# A nanobody interface with a thioredoxin family protein

The starting design was a 126-residue nanobody (VHH) that sat on a largely loop-built surface of a thioredoxin family protein from the Terrabacteria group.

Target sequence: MRTPDIELLWWAGCPSTDRAQAELEQALGDVGLSNARVRRTEIDTDDEASSRGFLGSPTILVDGVDVASPSPEGDVGLSCRVYRRRDGRISPTPDPDDMREALQRAARAREEDGR

Starting design: EVQLLESGGGEVQPGGSLRLSCAASGFTISDFIMSWYRQAPGKQREWVSTIQTDGTTHYAESVKGRFTISRDNAKNTLYLQMSSLRAEDTAVYYCAATNEELAILLASRGGGLAYWGQGTLVTVKP

Modelled complex:
């Protein structure tokens, strides 16, 4: 299997899950991974948030690694996550370039392992 | 102007039922993600349930099977039907409204990501 494990962690109180999924699917297409599946995982308890280190909704993991840089202010919990994109904009979803680079890194790592 | 007004709280015996209402003005609830939260004495506010713009519903594990979120678009009103109530359901219940556009706006201003109502108290007797 050559596609990364892609997980979208979400909490239903936040509005941006569908936008994040759509942007992630666009990023997948951009890097030639259109057939990769995105697993949506609901985080709906404080215990789940703690066990996953959930920094807020939406969170995108590629092979278990967050696509965005860790925030120095990030708190684990049921909350809505705020991102600073590369152009300086504040957004409820990660920067598309962060997503593309994470996907490319994961695809390269899998090629090296599966040779 | 966006306003949310909760009602329907009160005292109830364990095992009983209540229906909470959240009347919205200044916006059309079907364009928003509508949620219920609650805050028990001495605890942090916690999420209870959400209805998405497409009507998909979501529930916290502690209320699944006992609570039903719904909306009446003609009345611009969100509901929470609560049944099999337990003492741990005692809390002030709040409704909240947000969508993608509002979340971006509020994020840019350093606020939260939602508008909130004032709350309605539910007391389940021990």
């Amino acid at each position: 299997m050559r596609t990364p494990d892609i997980e979208l962690l979400w909490w239903a109180g936040c509005p941006s899950t569908d936008r994040a999924q759509a942007e992630l699917e666009q990023a997948l297409g951009d890097v030639g991974l259109s057939n990769a599946r995105v697993r949506r995982t609901e985080i709906d308890t404080d215990d789940e948030a703690s066990s996953r280190g959930f920094l807020g909704s939406p969170t995108i993991l590629v092979d278990g690694v967050d696509v965005a840089s860790p925030s120095p202010e990030g708190d684990v919990g049921l909350s809505c996550r705020v991102y600073r994109r590369r152009d300086g904009r504040i957004s409820p979803t990660p920067d598309p370039d962060d997503m593309r680079e994470a996907l490319q890194r994961a695809a390269r790592a899998r090629e090296e392992d599966g040779r | 102007e966006v306003q949310l007004l909760e009602s329907g709280g009160g005292e109830v015996q364990p095992g009983g039922s209540l229906r909470l209402s959240c009347a919205a003005s200044g916006f059309t609830i079907s364009d928003f993600i509508m949620s219920w939260y609650r805050q028990a004495p001495g605890k942090q506010r916690e999420w209870v349930s959400t209805i998405q713009t497409d009507g998909t519903t979501h529930y916290a594990e502690s209320v699944k099977g006992r609570f039903t979120i719904s909306r009446d678009n003609a009345k611009n009103t969100l509901y929470l039907q609560m049944s099999s109530l337990r003492a741990e359901d005692t809390a002030v219940y709040y409704c909240a409204a947000t969508n993608e556009e509002l979340a971006i706006l509020l994020a840019s201003r350093g606020g939260g990501l939602a508008y909130w109502g004032q709350g309605t108290l539910v007391t389940v007797k021990p």

Residues are numbered sequentially along each chain, not by an antibody scheme. In the binder's framework, Y37 and W47 lay against target W11, while W47 also touched target D44 and K64 formed a salt bridge with it. I33 of CDR1 rested on target P15. In CDR2, T50 met target A12, and H58 met target W10 and A12. In CDR3, E100 paired with target R19, and I104, A107 and L113 touched target P92, V82 and C80, respectively.

All structures and effects on binding described here were computed, not measured. Each round altered the baseline, meaning the best design up to that point.

## CDR1 and its surroundings

In round 1, the I33->A variant was predicted to bind far worse than the baseline. Isoleucine had covered the ring of target P15, and the variant could not be placed reliably. Alanine was probably too short to supply that nonpolar contact.

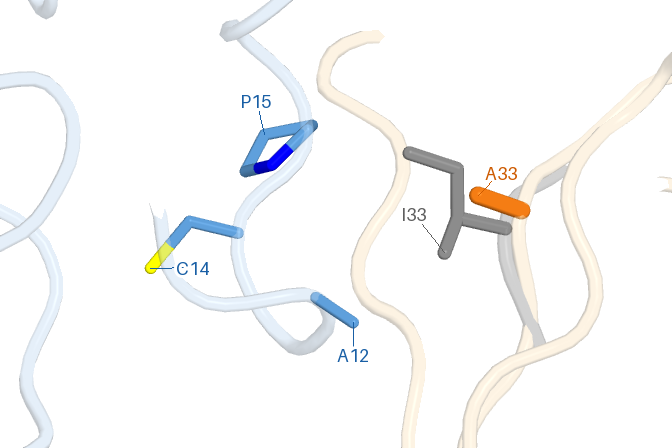
I33->A overlaid on the earlier pose, with the old side chain gray, the new one orange, and target A12, C14 and P15 blue. Throughout, dashed lines are the polar contacts of just the one model drawn; the text goes by what most predictions agree on, which may be fewer bonds.

In round 2, the computed effect of S35->R + L113->N was strongly detrimental. Binder S35 had only grazed target G13, and L113 had leaned on target C80. No dependable pose emerged, so crowding by arginine and the loss of leucine's nonpolar surface both remained possible causes.

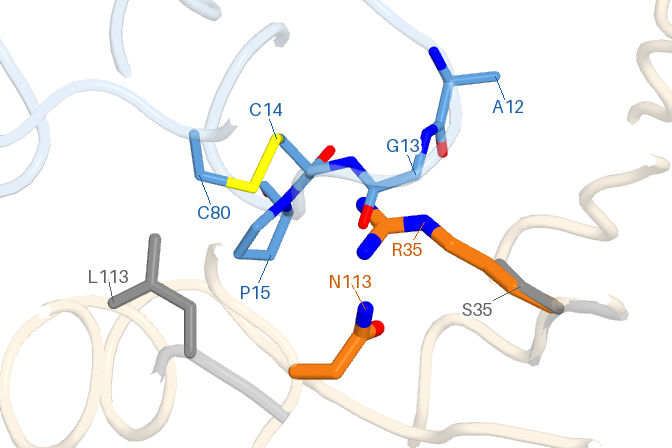
S35->R + L113->N overlaid on the earlier pose, near target G13, P15 and C80.

The predicted affinity of T50->D + L113->I, in round 3, came out far behind the baseline. The original residues had touched target A12 and C80, and the variant's position was uncertain. Burying a carboxylate beside A12 could have been costly, but the two changes were not separated.

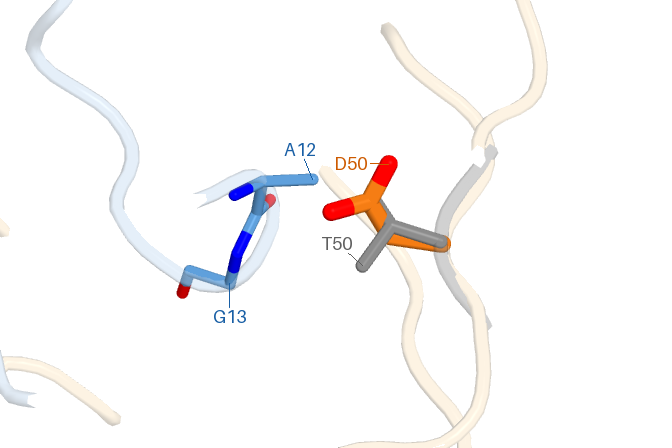
T50->D overlaid on the earlier pose, beside target A12 and G13.

Carrying S35->L in round 4, the binder formed a weaker modelled interaction than the baseline. Serine's marginal contact with target G13 gave way to an unresolved pose, perhaps because leucine lacked room.

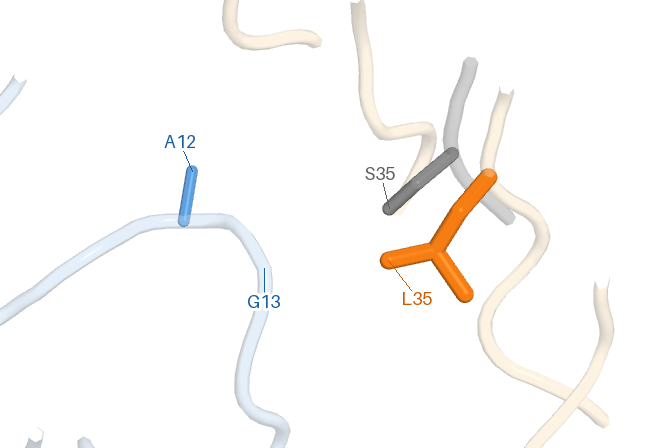
S35->L beside target A12 and G13.

In round 5, S35->D was also predicted to bind worse, again without a reliable pose. Positive, nonpolar and negative replacements at this position were all larger than serine, which suggested limited space near target G13. The starting design remained the baseline.

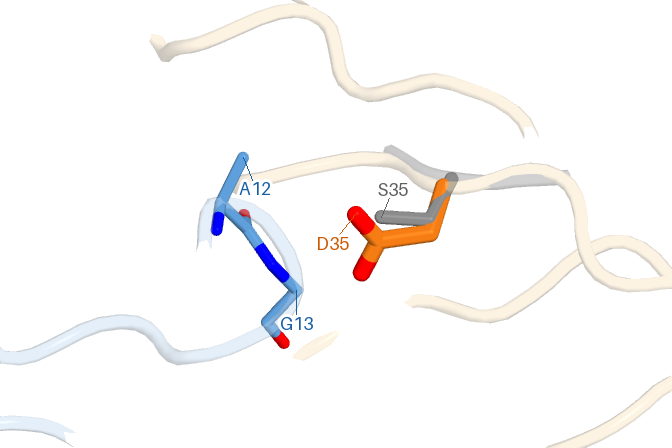
S35->D overlaid on the earlier pose, beside target A12 and G13.

## CDR3 around target C80

In round 6, the computed effect of L113->Y was favorable, and the change was kept. Whereas leucine had touched target C80, tyrosine lay against target W11 and G13 and hydrogen-bonded to the G13 backbone. Glycine leaves its backbone accessible, which plausibly suited a long ring tipped with a hydroxyl. Elsewhere, binder T50 reached target G13, I104 reached target I90 and S108 bonded to the target C80 backbone, while Y37 left target W11.

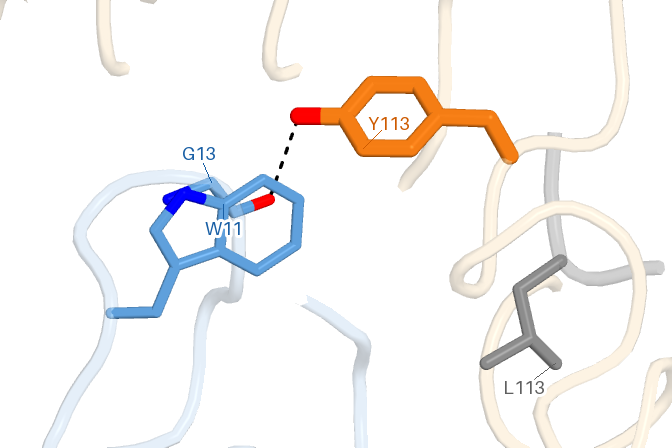
L113->Y near target W11 and G13, with the old binder overlaid on the new pose.

The predicted affinity of A103->L, in round 7, came out ahead, and this change joined Y113 in the baseline. Alanine had touched only target C80, but leucine spanned both C80 and P15, probably filling nonpolar space between their loops. Binder A107 regained target V82, although W47 lost target D44 and L78, and the S108 hydrogen bond disappeared.

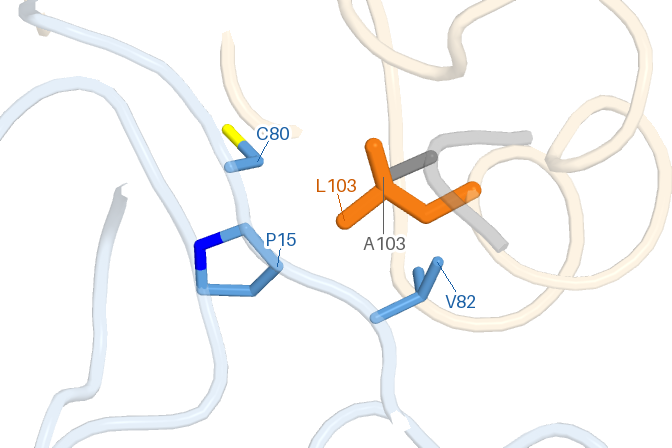
A103->L among target P15, C80 and V82.

With L103->F in round 8, the modelled interaction was much weaker than the baseline's. Phenylalanine retained target P15 and C80 and added P92. However, binder Q52 lost its hydrogen bond to the target C14 backbone, W47 lost target A12, and I104 lost target I90. The larger, stiffer ring seemed to fit at the expense of other contacts.

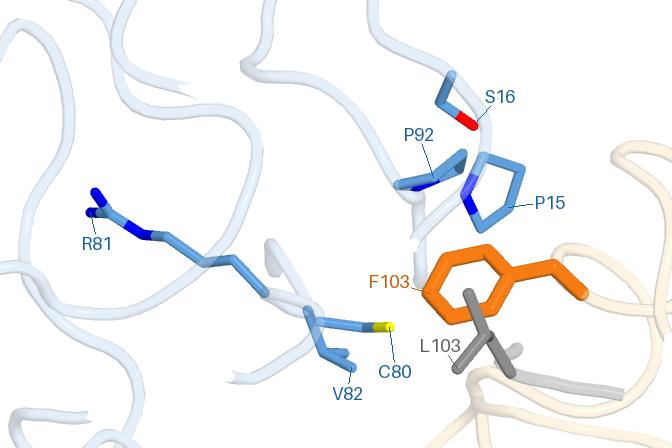
L103->F among target P15, C80, V82 and P92.

## The flanks, from target W10 to P92

In round 9, H58->K was predicted to bind about as well as the baseline and was not adopted. Lysine kept target A12 but exchanged packing against W10 for a salt bridge with E42. Binder G111 gained a backbone hydrogen bond with target C80, and Y113 touched target W11. Meanwhile, binder W47 and T50 left A12, and Q52 lost its bond to target C14. Gains and losses apparently cancelled.

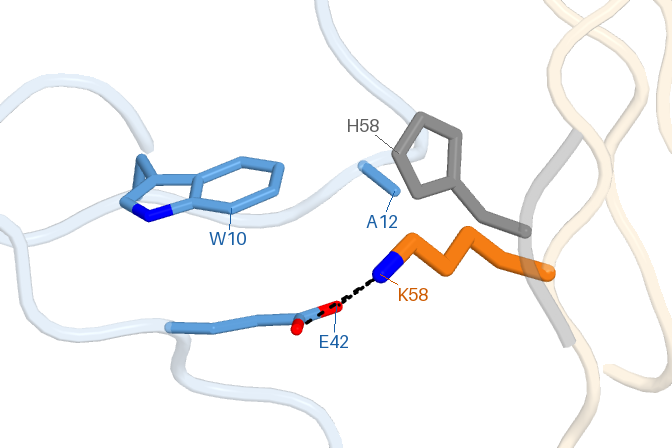
H58->K near target W10, A12 and E42.

In round 10, the computed effect of L103->F + A107->F was severely detrimental. Binder F103 added target S16 and P92 to leucine's contacts, and F107 extended beyond target V82 to I90, S91 and P92. The pose shifted: despite new hydrogen bonds from binder H58 and E100, T50 left target A12 and G13, and Q52 lost its bond to A12. The added bulk may have levered CDR2 out of place.

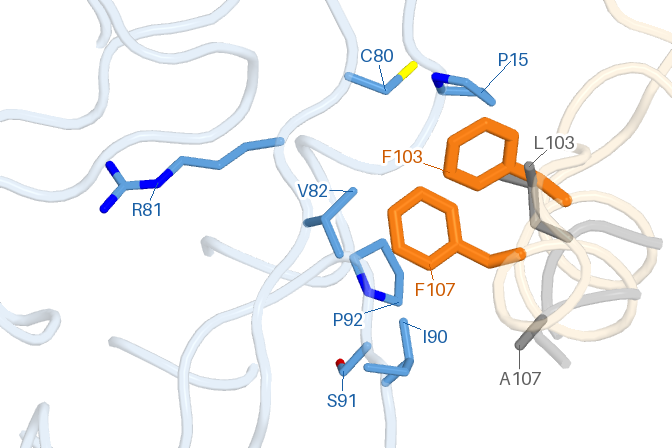
L103->F + A107->F near target P15, V82, I90 and P92, with the old binder overlaid on the new pose.

The expected affinity of H58->L, in round 11, fell far behind the baseline. Histidine had rested against target W10 and A12, whereas leucine yielded no trustworthy pose. Since lysine had been tolerated, this position near target E42 appeared to prefer a polar group.

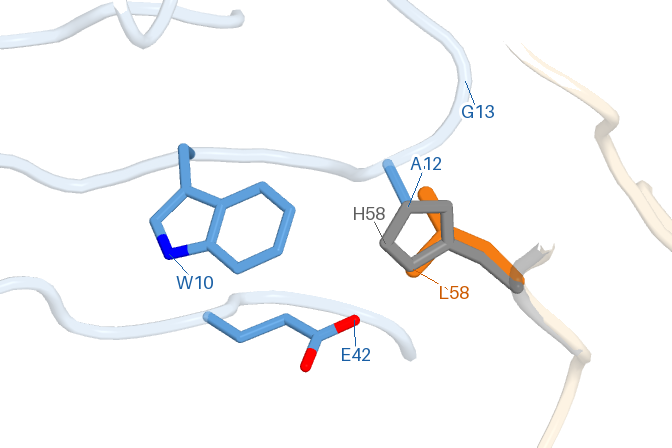
H58->L overlaid on the earlier pose, near target W10, A12 and E42.

Carrying E100->F in round 12, the binder made a far weaker predicted interaction. Glutamate had formed a salt bridge with target R19, hydrogen-bonded to S16 and touched P15 and P92. Phenylalanine can make neither polar bond, which may explain why the variant found no settled position.

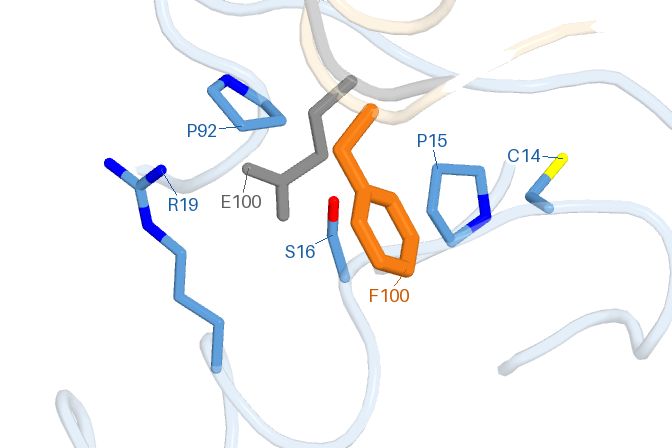
E100->F overlaid on the earlier pose, near target P15, S16, R19 and P92.

## The backbone of the target loops

In round 13, Q52->Y + Y113->N was predicted to bind far worse than the baseline. Glutamine had hydrogen-bonded to the target backbone at A12 and C14, and tyrosine at G13. The variant could not be placed with confidence. Either change might have disrupted this hold on the loop.

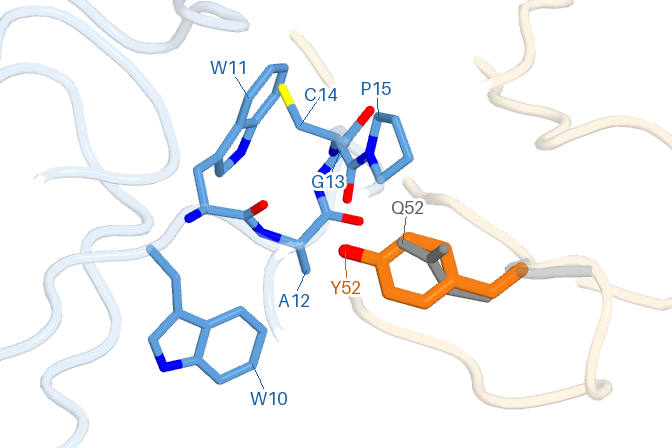
Q52->Y overlaid on the earlier pose, along target W10 to P15.

In round 14, the modelled effect of T50->N was strongly detrimental. Asparagine replaced threonine's packing against target A12 and G13 with a hydrogen bond to the A12 backbone, and binder Q52 lost its bond to target C14. Close packing seemed more valuable here than an added polar bond.

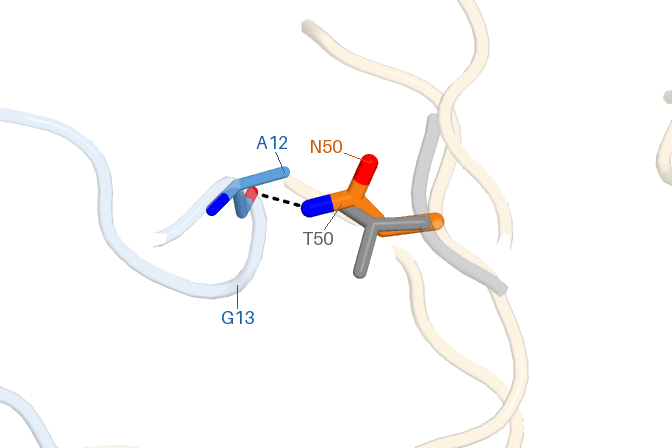
T50->N beside target A12 and G13.

The predicted affinity of I104->E + Y113->F, in round 15, came out far behind. Glutamate kept target P92 but traded I90 for a salt bridge with R19. Phenylalanine, lacking the hydroxyl, gave up target G13 and lay against S79 and C80. Binder Y37 regained target W11, but Q52 lost target C14 and E100 lost target P92. The missing hydroxyl and a second acid near E100 were both plausible causes.

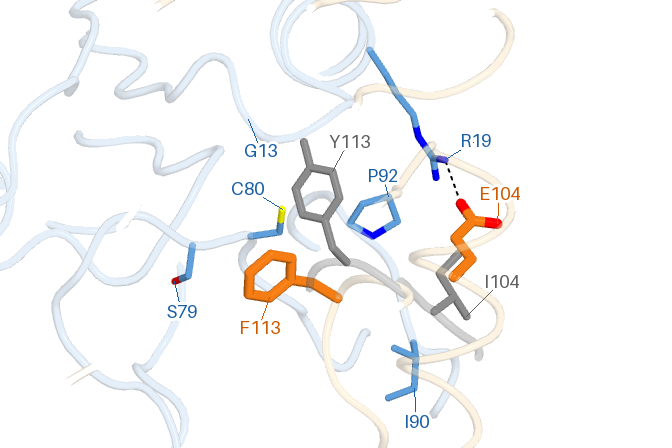
I104->E + Y113->F near target G13, R19, C80, I90 and P92.

With T50->P + G112->S in round 16, the modelled interaction was stronger than the baseline's, and both changes were kept. Proline preserved the packing against target A12 and G13 without a polar side chain. Serine touched target C80 and hydrogen-bonded to its backbone, where glycine had made no lasting contact. Binder I33 gained target G13, and E61 no longer sat near the like charge of target D44, although W47 lost target A12 and I104 lost target P92. Neither change could be credited alone.

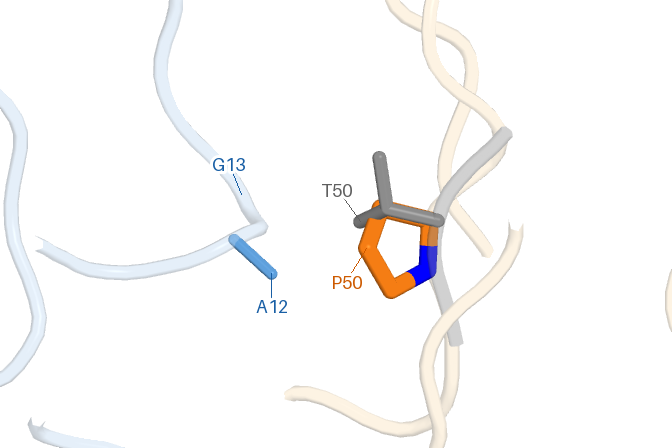
T50->P beside target A12 and G13.

## The interface as a whole

The best design carried T50->P + A103->L + G112->S + L113->Y. It was predicted to bind far better than the start, with a confidently modelled interface.

Final design: EVQLLESGGGEVQPGGSLRLSCAASGFTISDFIMSWYRQAPGKQREWVSPIQTDGTTHYAESVKGRFTISRDNAKNTLYLQMSSLRAEDTAVYYCAATNEELLILLASRGGSYAYWGQGTLVTVKP

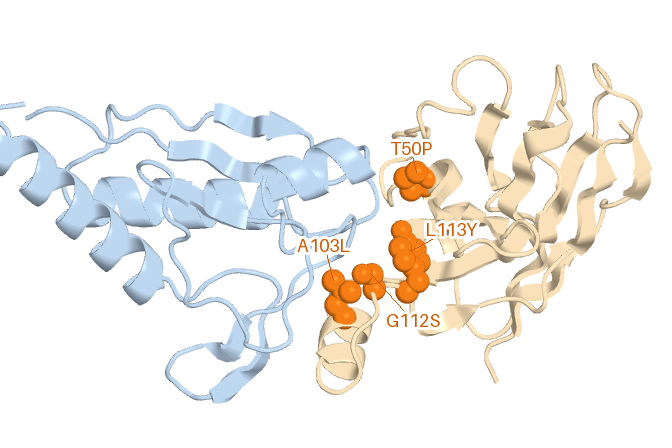
The final complex, with the target pale blue, the binder pale orange and the side chains that differ from the start as orange spheres.

The predictions favored a binder that held the target's A12 to P15 loop through backbone hydrogen bonds from Q52 and Y113, with nonpolar cover from I33 and compact P50. They favored leucine at binder position 103 between target P15 and C80, and glutamate at 100 facing target S16 and R19. Around this core, binder W47 covered target W11, I104 met target I90 and S112 bonded to the target C80 backbone, while position 58 accepted histidine or lysine.

The predictions argued against shortening binder I33, enlarging S35, or placing asparagine at 50, leucine at 58, or phenylalanine at 100 or 103. New contacts tended to be favored only when they left the hydrogen bonds to the target's A12 to C14 backbone intact.